User: How can a minibinder hold a surface that mixes greasy leucines, exposed backbone and positively charged side chains? The target is a HIT family protein from Gammaproteobacteria.

Target sequence: MDCVFCQIGQGRAPAARVFEDEHCCAFMDIHPLGRGHVLVIPKTHVVQITELSDPVSNHLFSVARNILKAQRVVGWGVDGTNLLINDGKAANQTLPHTHIHVIPREKGDSLKSAGRLLLHVTGLFGPKTRPHILQEQAEALRNALETPSG

Starting binder: MEEIDFYQDDLSEYESIENLQKKIDFLESIDVDGLAENVEDIFGLDDEEELVESMSENHGIEDKDEAILKAKEIFLLYLRINLAAAKLAAQ

Computed backbone of the complex, before any changes:
């Protein structure tokens, strides 16, 4: 069975791409938990983060940090961000390809965020964002990555 | 009757109390067959098969109609949480 994250990393499936290099790819989550929610994946297919080599693991986190910084340049999650890995079925990993969530948070969003989390941990994912909106968000992040502030 | 849009394109603001109530009323009125035909639009899953697989993995529910109705229950809870949040934000 083909993994959809592998297909995205290989350029064989559509995604609102934010960043790509030899080892990883970052793209917008279509069921966002917050405005500008990004997924960061290794191109190597491993299920759990513990299966990656130290250099690839460290790089994946570095890319996630840069995505977080770009989100704040754009104005998303200025007051907070969740970085999380759902590693294993008990942690609600639904797709067997390890990925880091980079989720911008906004002031006063705790109850909304709790509602969206309810959907994810119960297996529903939540409402979709339309592709053209995701592409606009990805473009904004790509531009912020090319012109970092400081 | 106006179409109800379950997409969430702008996550920076609370959805209006009126729209949240319309979604709740719609979900309370629709039967299991109507839910099955609209899985992606309502629940954000690709199709009925994905919903059933998810309900089996997360809740041990293998019956198709039971899985759909469980998803409805969960989504109604989600909407009611959002409705409560919207009401609190309006105070």
């Amino acid at each position: 069975m083909d993994c959809v994250f592998c297909q995205i990393g290989q350029g064989r499936a559509p995604a609102a791409r934010v960043f790509e290099d030899e080892h990883c790819c970052a793209f917008m989550d279509i069921h966002p938990l917050g405005r500008g929610h990004v997924l960061v994946i290794p191109k190597t297919h491993v299920v759990q983060i513990t299966e990656l080599s130290d250099p690839v693991s460290n790089h994946l986190f570095s890319v996630a940090r840069n995505i977080l910084k770009a989100q704040r340049v754009v104005g998303w999650g200025v007051d907070g961000t969740n970085l999380l890995i759902n590693d294993g079925k008990a942690a609600n990993q639904t797709l067997p390809h390890t990925h880091i969530h980079v989720i911008p948070r906004e002031k006063g969003d705790s109850l909304k965020s709790a509602g969206r989390l309810l959907l994810h941990v119960t297996g529903l994912f939540g409402p979709k964002t339309r592709p053209h909106i995701l592409q606009e968000q990805a473009e904004a992040l790509r531009n912020a990555l090319e012109t970092p502030s400081g | 009757m106006e179409e109800i849009d379950f997409y969430q394109d702008d996550l920076s603001e609370y959805e209006s109390i009126e729209n949240l109530q319309k979604k709740i009323d719609f979900l309370e009125s629709i039967d299991v067959d109507g839910l099955a035909e609209n899985v992606e639009d309502i629940f954000g899953l690709d199709d009925e098969e994905e919903l059933v697989e998810s309900m089996s993995e997360n809740h041990g529910i293998e019956d198709k109609d039971e899985a759909i109705l469980k998803a409805k229950e969960i989504f109604l809870l989600y909407l009611r949480i959002n409705l409560a949040a919207a009401k609190l934000a309006a105070q």

Model: It has to cover the nonpolar parts while giving buried polar groups partners in place of water. Initially, binder helices meet target L118, L119 and L124, while a binder loop runs along target K128 to R130. All structures and binding changes here are computational predictions, not observations.

User: Does the binder substitution L45Y weaken or strengthen the grip?

Model: Neither, in the predictions. Tyrosine keeps leucine's contacts with target L124 and F125 and adds a hydrogen bond to the target's G123 backbone, but binder A71 leaves target L124. The starting design remains the current lead.

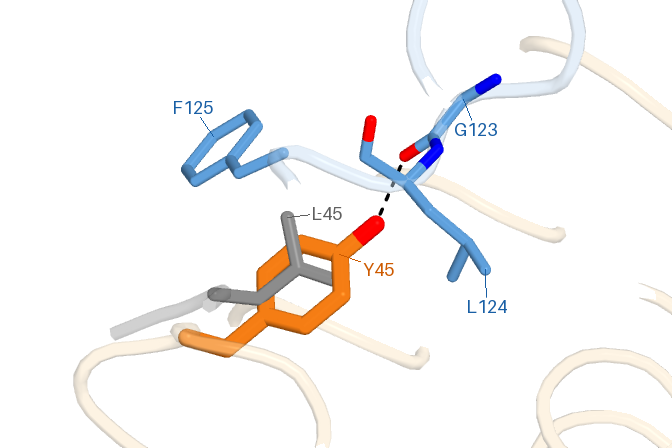
L45Y beside target G123, L124 and F125, with the old side chain gray, the new one orange and target residues blue. In every panel, a dashed line is a polar contact in that particular model; only those that persist from model to model count as bonds in the text.

User: Would E40S with E57A be preferred over the current lead?

Model: No; neither design is predicted to bind better, so the lead stays. Serine gives up the salt bridge to target K128, suggesting it is dispensable. Binder position 57 has no lasting target contact either way.

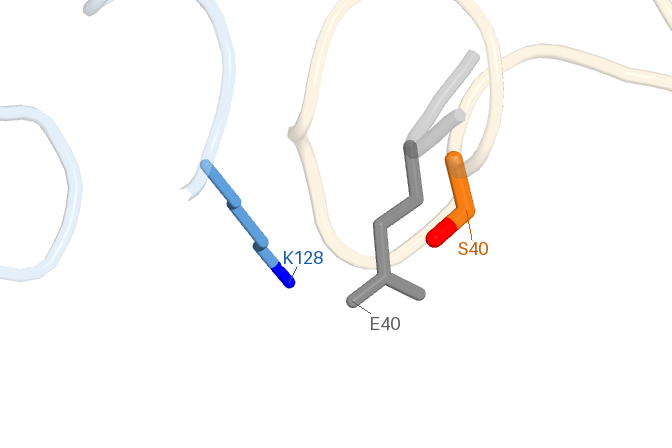
E40S near target K128.

User: What happens with M55D and A71P?

Model: Predicted binding drops sharply, and both are discarded. The original helix residues rest against target L124, but the variant cannot be placed reliably. Charge beside leucine, proline disrupting a helix, or both could be responsible.

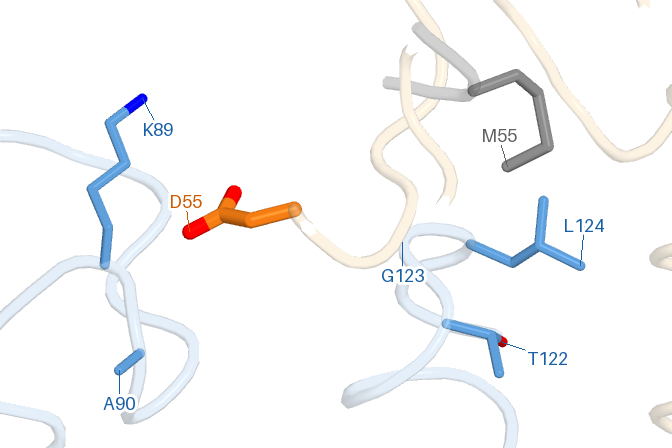
M55D laid onto the earlier design's pose, near target T122, G123 and L124.

User: Do L11I and Y14F loosen or tighten the hold?

Model: The modelled hold is essentially unchanged, and neither is kept. Isoleucine preserves this loop's packing around target P32, R35 and R116 and its backbone hydrogen bond to target K112. Phenylalanine loses the bond to the target's G108 backbone, perhaps offset by new contacts such as binder D10 pairing with target R35.

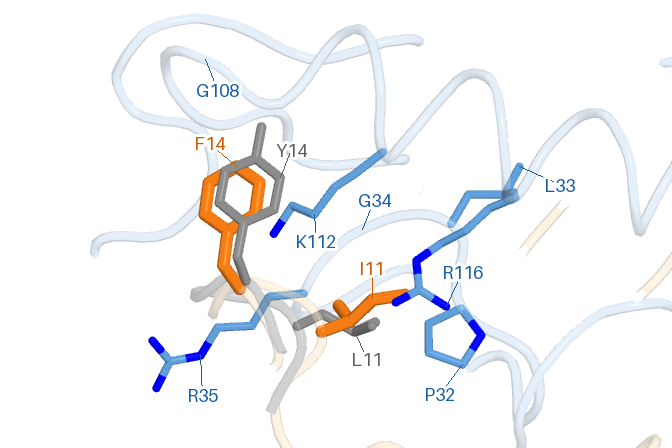
L11I and Y14F with target P32 to R35, G108, K112 and R116.

User: Is N82Q preferable to the current lead?

Model: Yes, it is predicted to bind better and becomes the current lead. In the binder's fourth helix, asparagine only grazes target K112. Glutamine lies against that residue and hydrogen-bonds to its backbone, probably because the extra methylene supplies the reach.

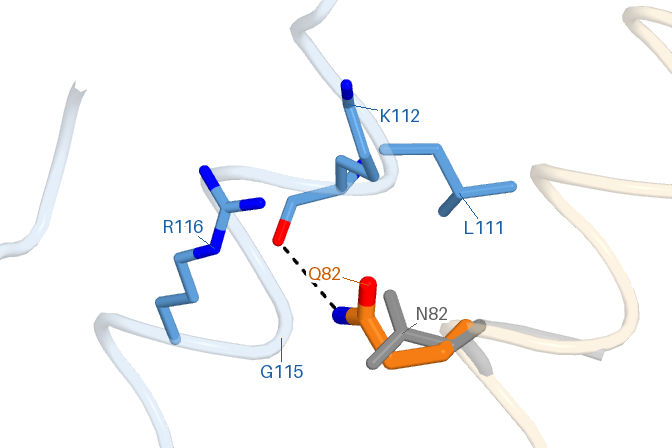
N82Q facing target L111, K112, G115 and R116.

User: What do Q8E and Q21K do to binding?

Model: Computed binding stays put, as does the lead. Glutamate retains the loop's backbone bonds to target K128 and T129 and adds a salt bridge to target R116, which may only repay the cost of shedding water. Binder position 21 stays off the interface.

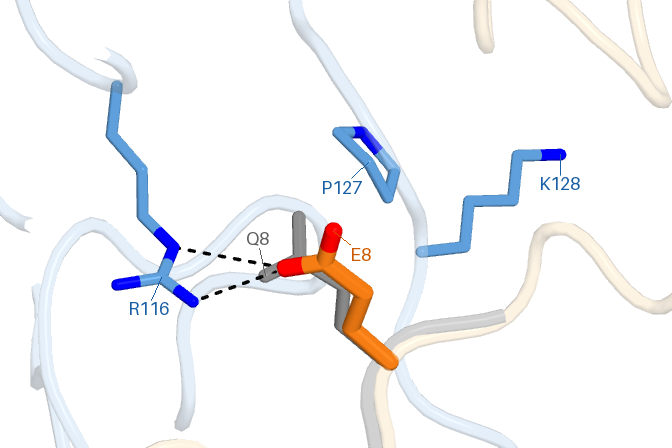
Q8E with target R116, P127 and K128.

User: Do Y14E and Q82W weaken or strengthen the grip?

Model: They weaken the predicted grip and are dropped. Glutamate trades tyrosine's packing and its bond to target G108 for a salt bridge with target K112. Tryptophan touches that lysine without bonding to its backbone, and binder L11 loses its bond there too. Either substitution could be to blame.

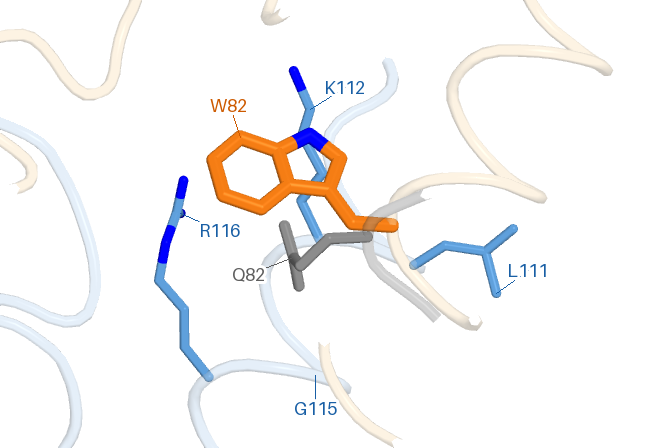
Q82W beside target L111, K112, G115 and R116.

User: Would L45Y with I74Y engage the target better?

Model: Yes, according to the model, and both join the current lead. Binder Y45 bonds to the target's G123 backbone, while Y74, in the binder's fourth helix, covers target T122 and L124 as isoleucine does. L45Y alone is neutral in the earlier trial, so the broader ring at 74 may help, but it is not tested separately.

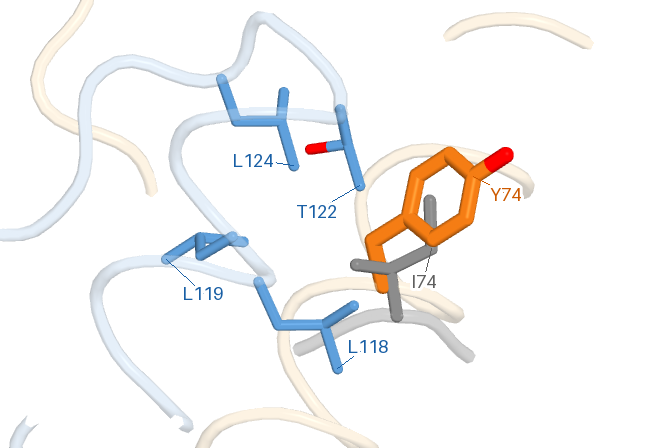
I74Y with target L118, L119, T122 and L124.

User: Suppose D46Y and Q82F go in. What happens?

Model: Predicted binding decreases, so the lead stands. Binder position 46 loses a marginal contact with target K128. Phenylalanine meets target K112 and G115, but the hydrogen bonds from binder positions 82 and 11 to that lysine vanish. As with tryptophan, packing seems a poor replacement for glutamine's amide.

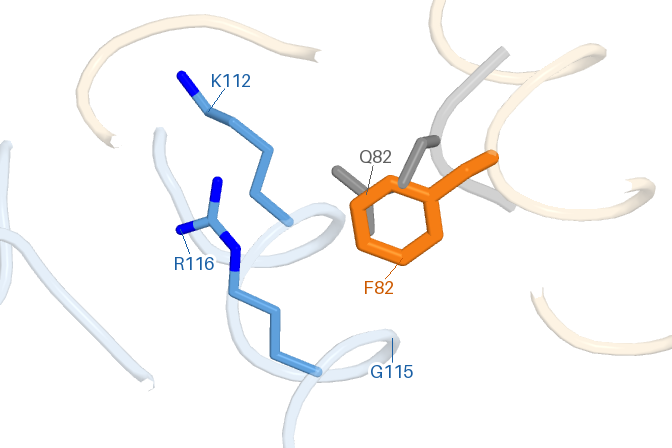
Q82F near target K112, G115 and R116.

User: Does D46N alone loosen or tighten the hold?

Model: Neither, by prediction, and it is not adopted. Aspartate only brushes target K128 and asparagine finds no steady partner, so this loop charge appears to matter little.

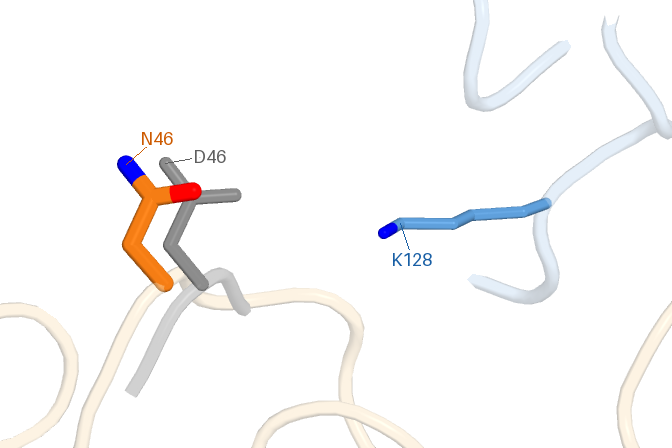
D46N near target K128.

User: Would F6L with Q82P be preferred?

Model: No, the current lead is expected to bind far better. In the lead, binder F6 skims target P127 and binder Q82 bonds to target K112; the variant has no trustworthy bound arrangement. Proline cannot donate that bond and may distort the helix, though F6L could contribute.

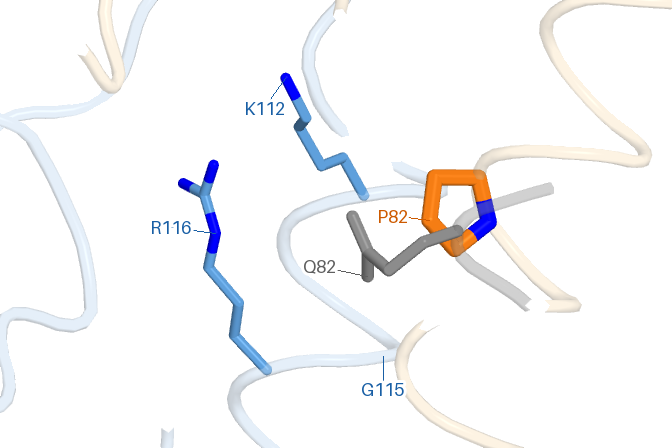
Q82P with target K112, G115 and R116.

User: How does binding respond to L11Y and Y14F?

Model: It falls steeply in the model, and the lead is unchanged. Binder Y11 gains a bond to the target's P32 backbone but loses leucine's backbone bonds to target K112 and R116. Phenylalanine again loses target G108. Since Y14F is tolerated alongside L11I, the bulky tyrosine plausibly displaces the loop.

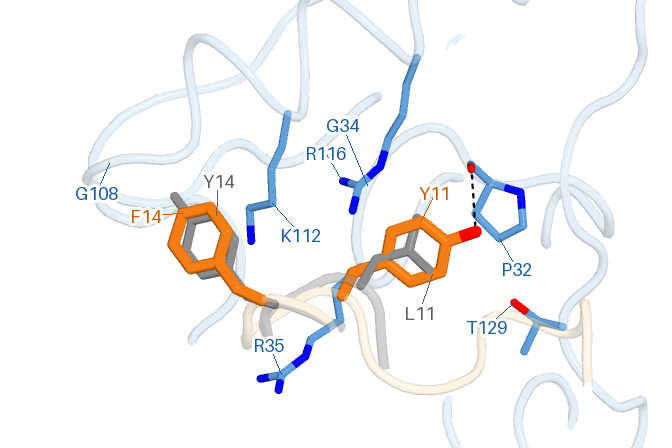
L11Y and Y14F among target P32, R35, G108, K112 and R116.

User: Do S12Y and A71Y weaken or strengthen the grip?

Model: They strengthen the predicted grip, and both enter the current lead. Binder Y12 exchanges serine's hydrogen bond to target R35 for packing across target R35 and E106, plus a backbone bond to target K112. Binder Y71 keeps target L124 and bonds to the target's F125 backbone. Neighbouring contacts also shift, so the credit cannot be divided.

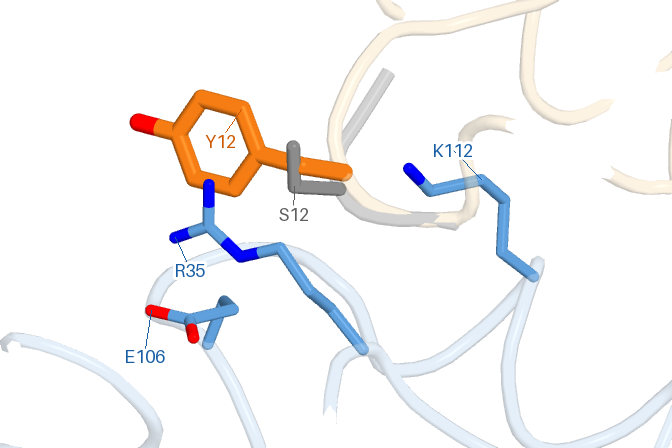
S12Y beside target R35, E106 and K112.

User: Would Y7W with G44W beat the current lead?

Model: No, the lead has far better predicted binding and stays. Binder W7 adds target T129, and binder W44 spreads over target L119 and F125 to K128, which glycine hardly reaches. However, binder Q8, L11 and F75 lose contacts, so the added bulk may disturb the fit.

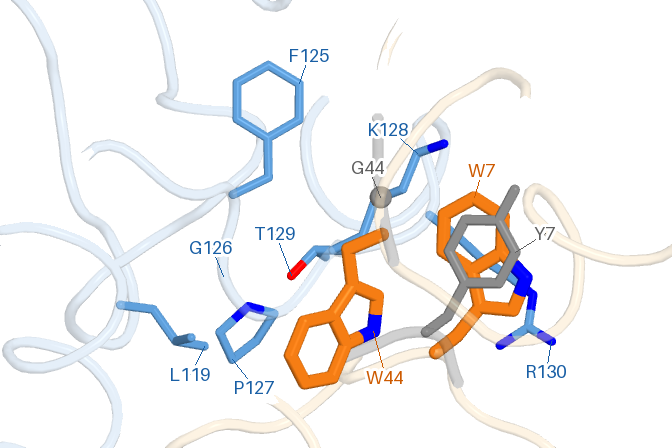
G44W and Y7W with target L119 and F125 to R130.

User: What happens with L11V and Y14L?

Model: Computed binding decreases greatly, and neither is kept. Valine loses target L33 and the backbone bonds to target K112 and R116. Leucine loses the bond to target G108 and scarcely reaches target K112. The smaller side chains may leave the loop poorly seated.

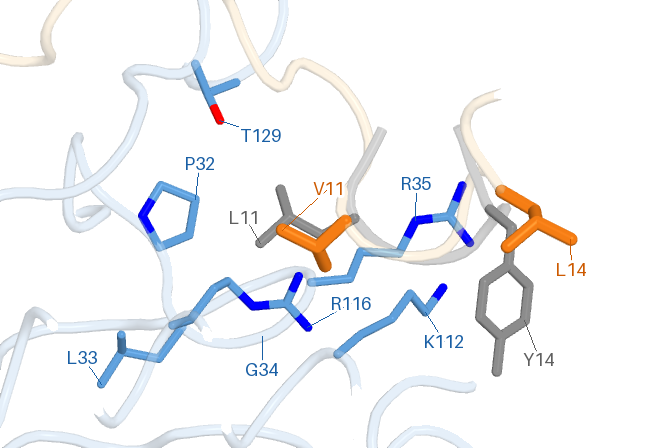
L11V and Y14L near target P32 to R35, K112 and R116.

User: Which design comes out best overall?

Model: The one carrying S12Y, L45Y, A71Y, I74Y and N82Q, which is predicted to bind far better than the start, with a confidently modelled interface.

Final binder: MEEIDFYQDDLYEYESIENLQKKIDFLESIDVDGLAENVEDIFGYDDEEELVESMSENHGIEDKDEAILKYKEYFLLYLRIQLAAAKLAAQ

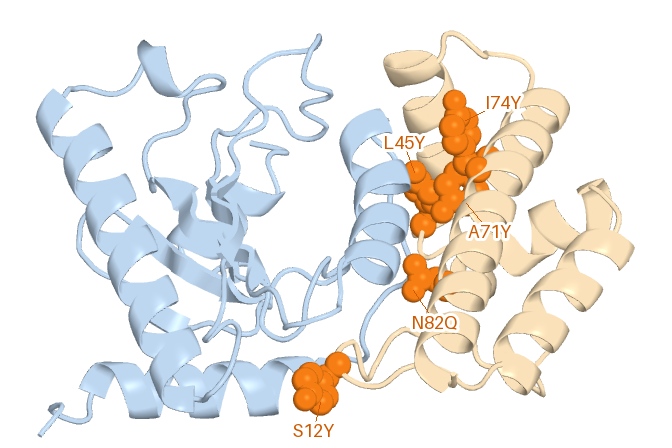
The final complex, with the target pale blue, the binder pale orange and side chains that differ from the start as orange spheres.

User: What does this target want from a binder?

Model: The predictions favor a closely seated loop beside helices that cover the target's leucines. In the binder loop, acidic D5 and D9, never varied, pair with target R130. Binder position 11 suits leucine or isoleucine, and every variant losing its backbone bond to target K112 fares worse. An aromatic ring at binder position 14 appears useful against that lysine.

On the binder's fourth helix, position 82 favors glutamine, whose amide reaches the target backbone. Tyrosines, combining broad packing with a polar tip, are favored as pairs at binder positions 45 and 74, and 12 and 71.

The warnings come from paired substitutions, so they are less certain individually. In the binder, the predictions disfavor helix prolines, aspartate at 55, aromatics at 82, tyrosine or valine at 11, and tryptophans at 7 and 44. Extra salt bridges offer no dependable gain.